Substitutions in a minibinder against RNase H

The target is RNase H from Bacillaceae, possibly a single domain of it: MEMMNNSVKILLQTLEEELLKPEVRQSEERLNQLLADDFQEIGSSGRLFDKQDVLDRLPSEKPPKMILSNFSGRELAKDVALTTYSVHHQDKEKYTLRSSIWKKDTSGWRMTFHQGTITSKP

The starting design is a 72-residue minibinder: QKYLTKKEIEEEIKKIAKRAKKEKGSKMPESELYKLLLEIVYLQYGLNPKISKKGFIELVERFAKVALRNNQ

A model of the two together, with the target as the first chain:
């Protein structure tokens, strides 16, 4: 079992929760600080989105109500982490399982990959 | 824009840890919260030092809330 330092776990859990907040999702500046330049995301439709796609899309979306739970993190390599968690989409009573890869560089920890999958109640 | 010095960072974290412990029930001692927040700040800001004082305080307060919630 790969263990993650508790401080890194709290840091990444907080950053994941920040990305669910409407004011952060509507802020290009905050998104730029949290997403790596090579960021990629696989949407539930199976389409691949890059950082610019996210920056273009999120500020115009209606802010969703999302609750994070069951956060877990594992160190994959030096300065590389996998996070997993559940999200409850309160507006539609929908649940997703989420995973992200974070990488630390000179600018701090930034998300390099994200994928969400619709699931039944966790 | 003026950024926080190491001493100022430590002072603000100490204030935040004390304030956060007053507001939340948790088994984590204030001294442990302080050390944890200092480590988190070092992890993130040692690689991204350019943040305003207001932004710093808000972010560290969120680190504290998550830490205390996880250790209830």
């Amino acid at each position: 079992m790969e263990m993650m330092n508790n401080s890194v776990k709290i840091l990444l859990q907080t950053l994941e929760e920040e990305l669910l907040k409407p004011e952060v999702r509507q802020s290009e500046e905050r998104l730029n600080q949290l997403l790596a330049d090579d960021f990629q995301e696989i949407g539930s439709s199976g389409r691949l989105f890059d950082k610019q796609d996210v920056l273009d899309r999120l500020p115009s979306e209606k802010p969703p109500k999302m609750i994070l739970s069951n956060f877990s993190g594992r160190e994959l390599a030096k300065d590389v982490a996998l996070t997993t968690y559940s999200v409850h989409h309160q507006d539609k009573e929908k649940y997703t399982l989420r995973s992200s890869i974070w990488k630390k560089d000179t600018s701090g920890w930034r998300m390099t990959f994200h994928q969400g999958t619709i699931t039944s109640k966790p | 824009q003026k950024y926080l010095t190491k001493k100022e960072i430590e002072e603000e974290i100490k204030k935040i840890a004390k304030r956060a412990k007053k507001e939340k029930g948790s088994k984590m001692p204030e001294s442990e919260l302080y050390k944890l927040l200092l480590e988190i700040v070092y992890l993130q800001y040692g690689l991204n030092p350019k943040i305003s004082k207001k932004g710093f305080i808000e972010l560290v307060e969120r680190f504290a809330k998550v830490a205390l919630r996880n250790n209830q």

All structures and effects on binding described here are computational predictions, not measurements.

Round 1 makes E39D in the binder's second helix, where Glu39 rests against target Ser7 and hydrogen bonds to it. Think of E39D as a large upgrade to predicted binding. Asp39 keeps the negative charge but, being a carbon shorter, only grazes Ser7, so the contacts do not explain the gain. The variant becomes the template, the design on which further substitutions are made.

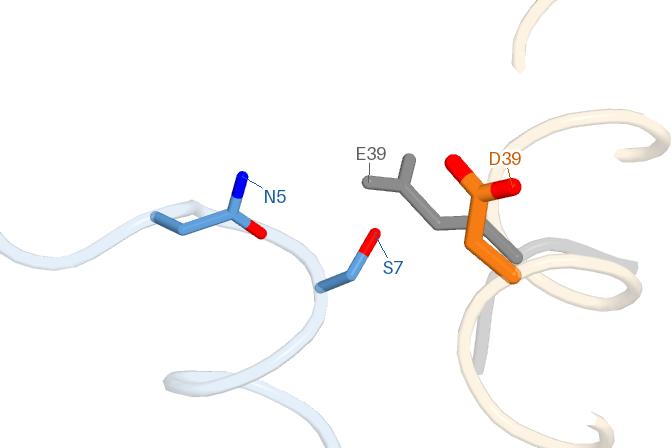
E39D near target Asn5 and Ser7, with the old side chain in gray, the new one in orange and target residues in blue. In every panel, a dashed line is a polar contact in that particular model; only those that persist from model to model count as bonds in the text.

Round 2 tries L59Q in the third helix, where Leu59 has no consistent contact with the target. The mutant is classed as strongly affinity-reducing in the prediction. The binder docks differently, with Gln59 against target Ile42. Replacing a hydrophobic side chain with an amide may make the original placement less secure in this background. The template is unchanged.

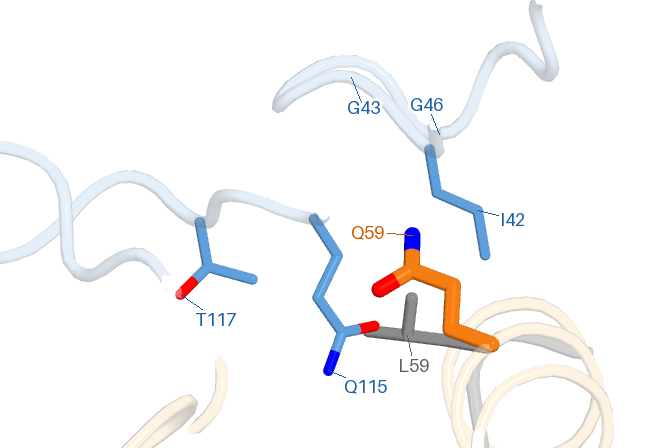
L59Q near target Ile42 and Gln115, with the old binder overlaid on the new pose.

Round 3 combines L59Q with Y3K, in a loop near the binder's N-terminus. Neither Tyr3 nor Leu59 holds a contact with the target. Once the pair is introduced, the design is expected to be a much weaker binder. Lys3 makes no contact either, and Gln59 again lies on target Ile42 in a different pose. L59Q alone does much the same, so it probably accounts for the loss. Neither substitution is kept.

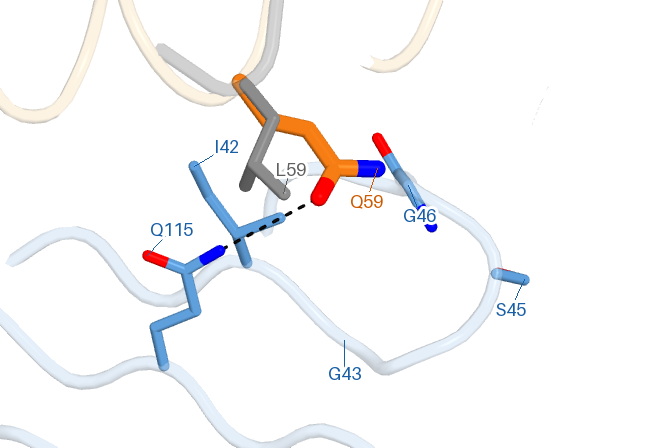
L59Q near target Ile42, Ser45 and Gln115, with the old binder overlaid on the new pose.

Round 4 makes S26G at a binder loop position that does not engage the target. Against the template, the predicted advantage in binding goes to the template. Gly26 also stays clear of the target. Glycine may loosen the loop, though nothing at the interface accounts for the decline.

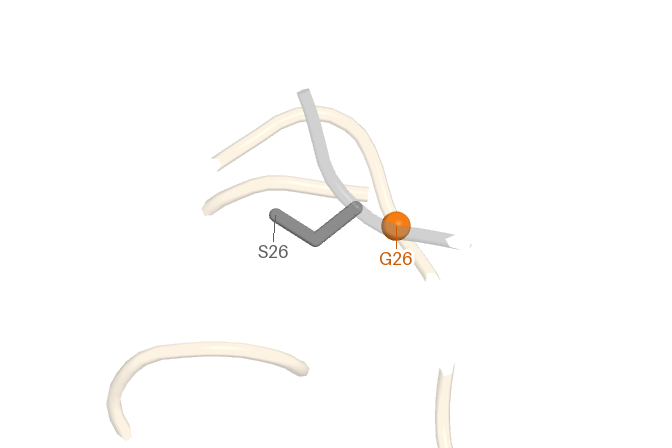
S26G, with no target residue close enough to be drawn.

Round 5 tests L43Y in the second helix, where Leu43 packs against target Ser7 and Val8. This change sharply decreases the binder's computed affinity and is dropped. The variant cannot be placed on the target with confidence, so Tyr43 has no reliable contacts to describe. A rigid ring with a hydroxyl is plausibly too bulky for the space leucine occupies.

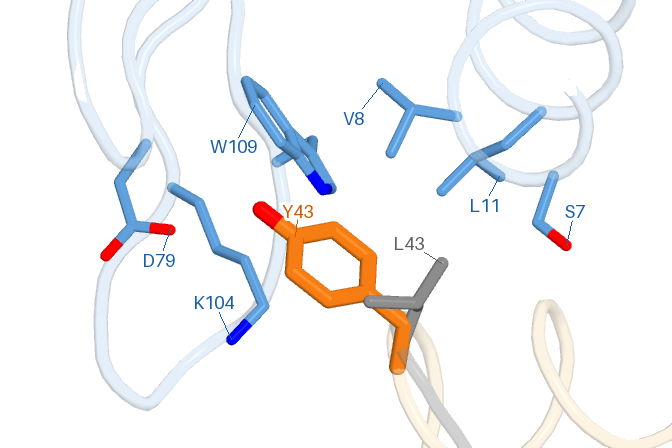
L43Y near target Ser7, Val8, Leu11 and Trp109, with the variant overlaid on the earlier design's pose.

Round 6 pairs S26G with L59Q, both at positions without a lasting target contact. Think of the pair as a downgrade to modelled binding. Gly26 touches nothing on the target, while Gln59, in an altered pose, meets target Ile42 and hydrogen bonds to Gln115. Each substitution is unfavorable alone on this template, and the new bond apparently does not make up for that. The template stands.

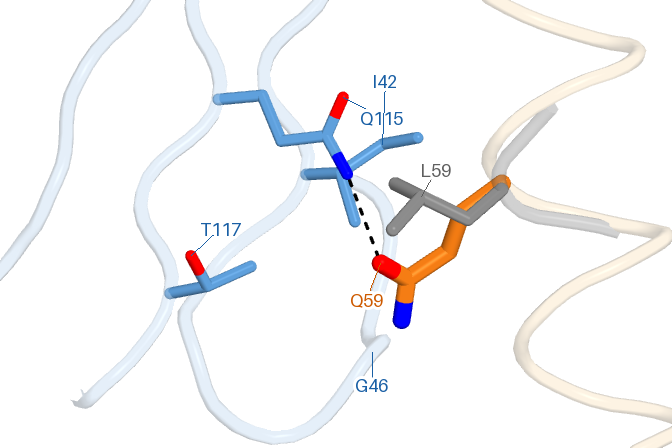
L59Q near target Ile42, Gln115 and Thr117, with the old binder overlaid on the new pose.

Round 7 reverses a charge with K18E in the first helix, where the binder's Lys18 is out of contact with the target. The predicted classification is affinity-neutral. The new glutamate has no target partner either, which probably explains why its charge matters so little. It is not carried forward.

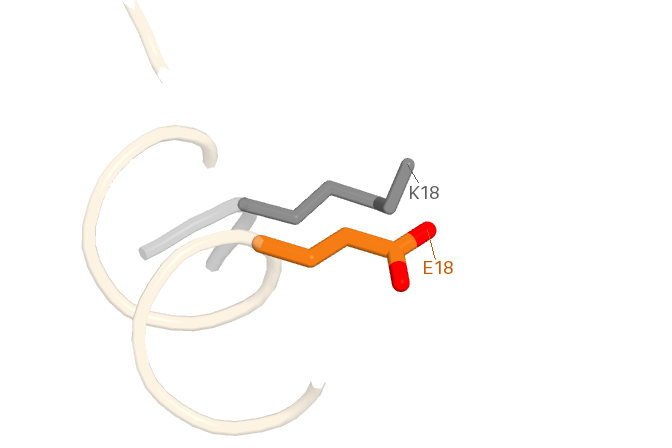
K18E, with no target residue near enough to show.

Round 8 makes R62K and V66A in the third helix. The binder's Arg62 sits near the like charge of target Lys21, and its Val66 leans on target Ile10 and Gln13. With both introduced, the design is predicted to bind far more weakly, and the template stays. Lys62 lies along target Glu18 and forms a salt bridge with it, but is close to the positive Lys21 and Arg30. Ala66 only brushes target Ile10 and Thr14. Lost packing is a likely cause, although this round cannot separate it from charge repulsion.

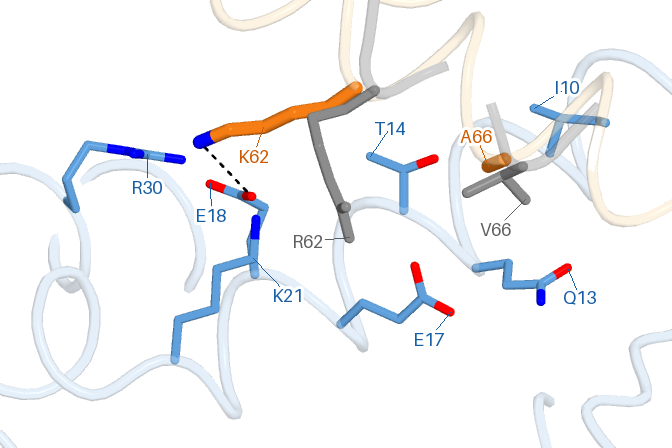
R62K and V66A near target Ile10, Gln13, Thr14, Glu18, Lys21 and Arg30.

Round 9 combines K24Y with D39E. The binder's Lys24 is in a loop, off the interface, and Asp39 lightly touches target Ser7. In modelled binding, the template has a large advantage over this variant. Tyr24 makes no target contact, and Glu39 recovers its packing and hydrogen bond with Ser7. Given round 1, the return to glutamate is the likelier cause, a reminder that an extra hydrogen bond need not help.

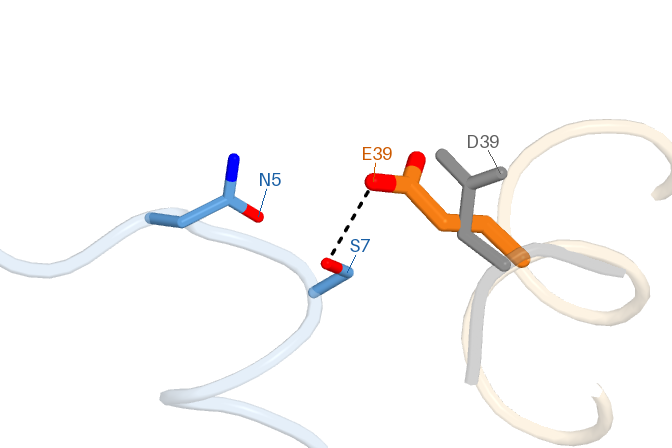
D39E near target Asn5 and Ser7.

Round 10 tries K24L with V66T. Lys24 has no target partner, whereas Val66 contacts target Ile10 and Gln13. Together these changes leave the computed affinity about where it was, and neither is adopted. Leu24 remains off the interface. Thr66 keeps valine's contacts and adds a hydrogen bond to target Thr14. Threonine has nearly the same branched shape as valine, which suggests that filling this space matters more than being strictly hydrophobic.

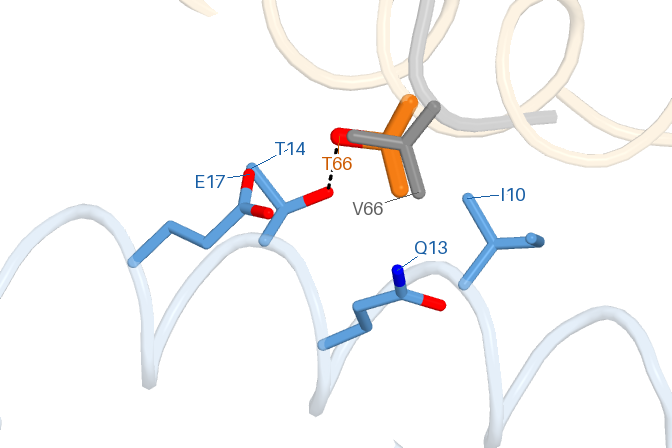
V66T near target Ile10, Gln13, Thr14 and Glu17.

Round 11 combines A20Y, in the first helix, with L59Q. Neither Ala20 nor Leu59 is in steady contact with the target. Think of this pair as an upgrade to predicted binding; it becomes the new template. Gln59 now hydrogen bonds to target Glu18 and Arg30, a pairing suited to an amide that can both donate and accept. Elsewhere, binder Leu36 gains contact with target Ile10, Asn70 loses it, and Arg62 is no longer close to target Lys21.

Tyr20 does not touch the target, yet it is the only difference from the round 2 variant. It may steady the binder so that Gln59 can reach these partners, but A20Y is not tested alone.

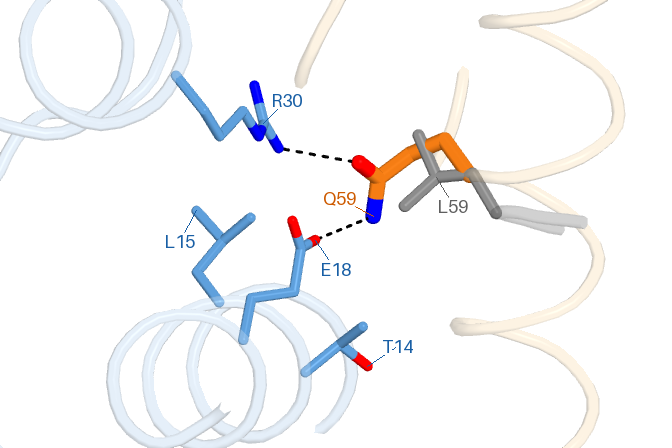
L59Q near target Thr14, Leu15, Glu18 and Arg30.

Round 12 makes R62K by itself. In the current template, Arg62 lies against target Glu18 and forms a salt bridge with it, close to the like charge of target Arg30. The mutant is classed as neutral for predicted affinity and is not kept. Lys62 preserves the packing and salt bridge without the close approach to Arg30, so either positive residue seems adequate. This points toward V66A as the trouble in round 8, though the template has since changed.

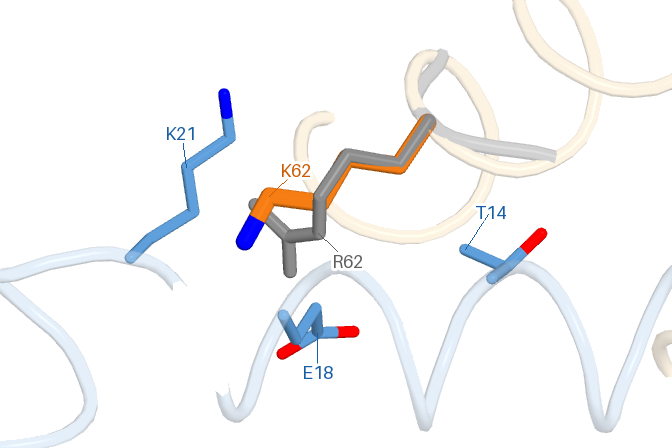
R62K near target Thr14, Glu18 and Lys21.

Round 13 introduces D39K and Q44S in the second helix. Asp39 skims target Ser7, while Gln44 packs against target Leu11 and Gly108 and hydrogen bonds to the backbone of Trp109. With these substitutions, the design is expected to become a much weaker binder, and both are dropped. The pose shifts, and neither Lys39 nor Ser44 holds a target contact. Serine is probably too short to do glutamine's job, but the charge reversal could contribute too.

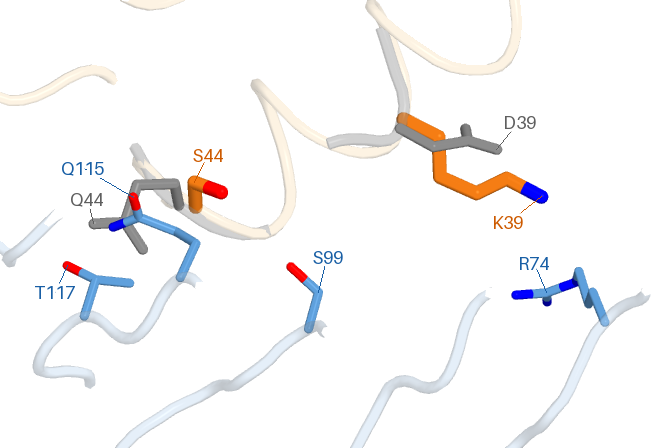
Q44S and D39K with target Arg74, Ser99, Gln115 and Thr117, the old binder overlaid on the new pose.

Round 14 tests Q44N with A67L. Gln44 links target Leu11, Gly108 and the Trp109 backbone, and Ala67, in the third helix, sits on target Ile10. The comparison of predicted binding goes to the template by a wide margin. Asn44 retains only Leu11, apparently falling short of the backbone. Leu67 still meets Ile10, and binder Asn70 now does too, but binder Leu36 loses target Ser7 and Ile10, and Arg62 moves away from target Arg30. Either the shorter amide or the added bulk could be responsible.

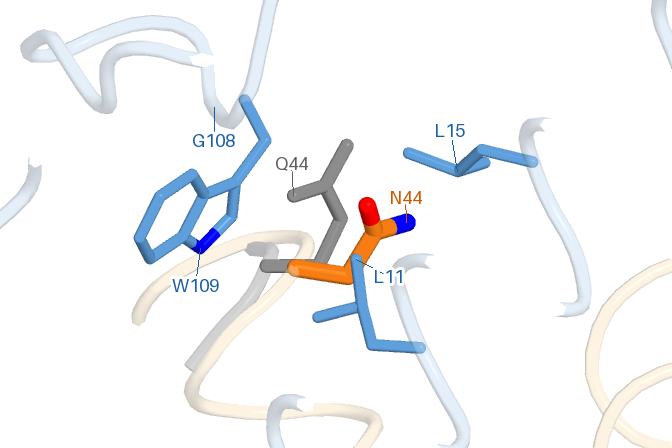
Q44N near target Leu11, Leu15, Gly108 and Trp109.

Round 15 makes A67M alone, again replacing the alanine that rests on target Ile10. The change greatly decreases the binder's predicted affinity and is not adopted. Met67 contacts Ile10, but binder Leu36 loses target Ser7 and Ile10, just as it does in the Leu67 variant. A large side chain here probably props the neighboring helix away from the target.

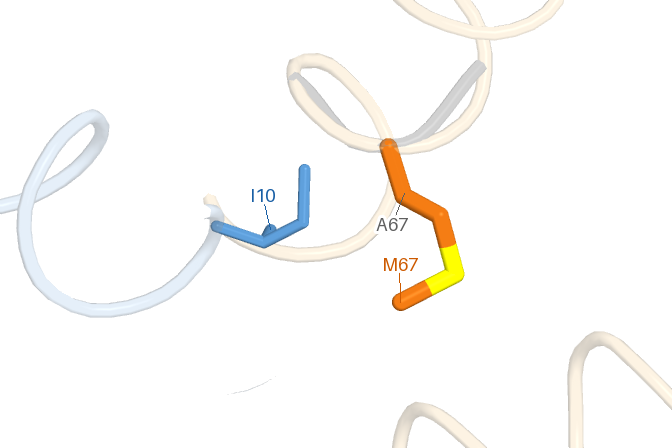
A67M next to target Ile10.

Round 16 combines I40A with Q59L. Ile40, in the second helix, covers target Ser7, Ile10 and Leu11, and Gln59 hydrogen bonds to target Glu18 and Arg30. Think of this pair as a large downgrade to expected binding, leaving the template in place. Ala40 barely reaches Ser7 and Leu11, and Leu59 has no lasting contact. Binder Leu36 picks up target Asn6, Asp39 hydrogen bonds to target Ser7, and Gln44 settles against target Trp109. These gains apparently cannot replace the lost packing and polar bonds, and the two substitutions' shares are unresolved.

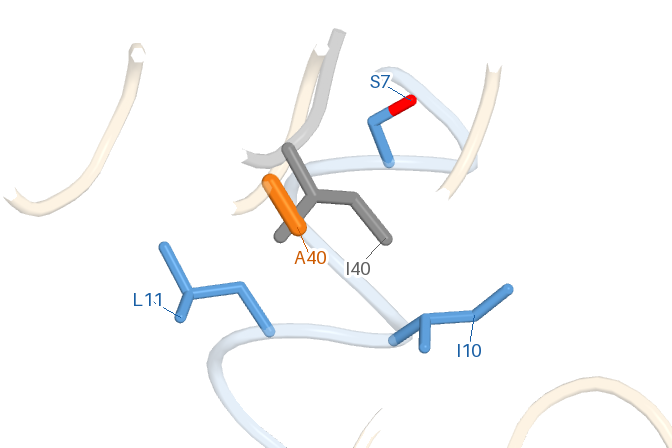
I40A near target Ser7, Ile10 and Leu11.

The best design overall is the round 11 template, which carries A20Y, E39D and L59Q. It has a confidently modelled interface and is predicted to bind far better than the starting design.

Its sequence is: QKYLTKKEIEEEIKKIAKRYKKEKGSKMPESELYKLLLDIVYLQYGLNPKISKKGFIEQVERFAKVALRNNQ

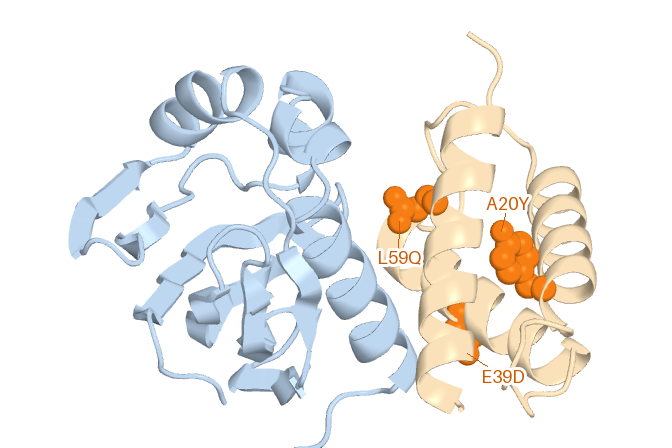
The final complex, with the target in pale blue, the binder in pale orange and side chains that differ from the start as orange spheres.

The predictions favor a close hydrophobic fit along the target helix bearing Ser7, Val8, Ile10, Leu11 and Thr14, supplied by binder Leu36, Ile40, Leu43, Phe63, Val66 and Ala67. Size appears to matter in both directions. Position 67 favors alanine over larger residues, and position 43 leucine over tyrosine. Variants with alanine at 40 or 66 fare poorly, though each carries a second substitution, while threonine seems tolerated at 66.

Around that patch, the predictions favor polar side chains of the right reach: binder Gln44 for the target's Trp109 backbone, arginine or lysine at 62 for target Glu18, and aspartate rather than glutamate at 39. Binder Arg69 forms a salt bridge with target Glu17 and Asn70 hydrogen bonds to target Gln13, although these two, like Leu36 and Phe63, are never varied. Gln59 suits target Glu18 and Arg30, but is favored only alongside binder Tyr20. The changes to avoid, on this evidence, are Gln59 without that partner, glycine at 26, added bulk at 43 or 67, and probably any shortening of Gln44.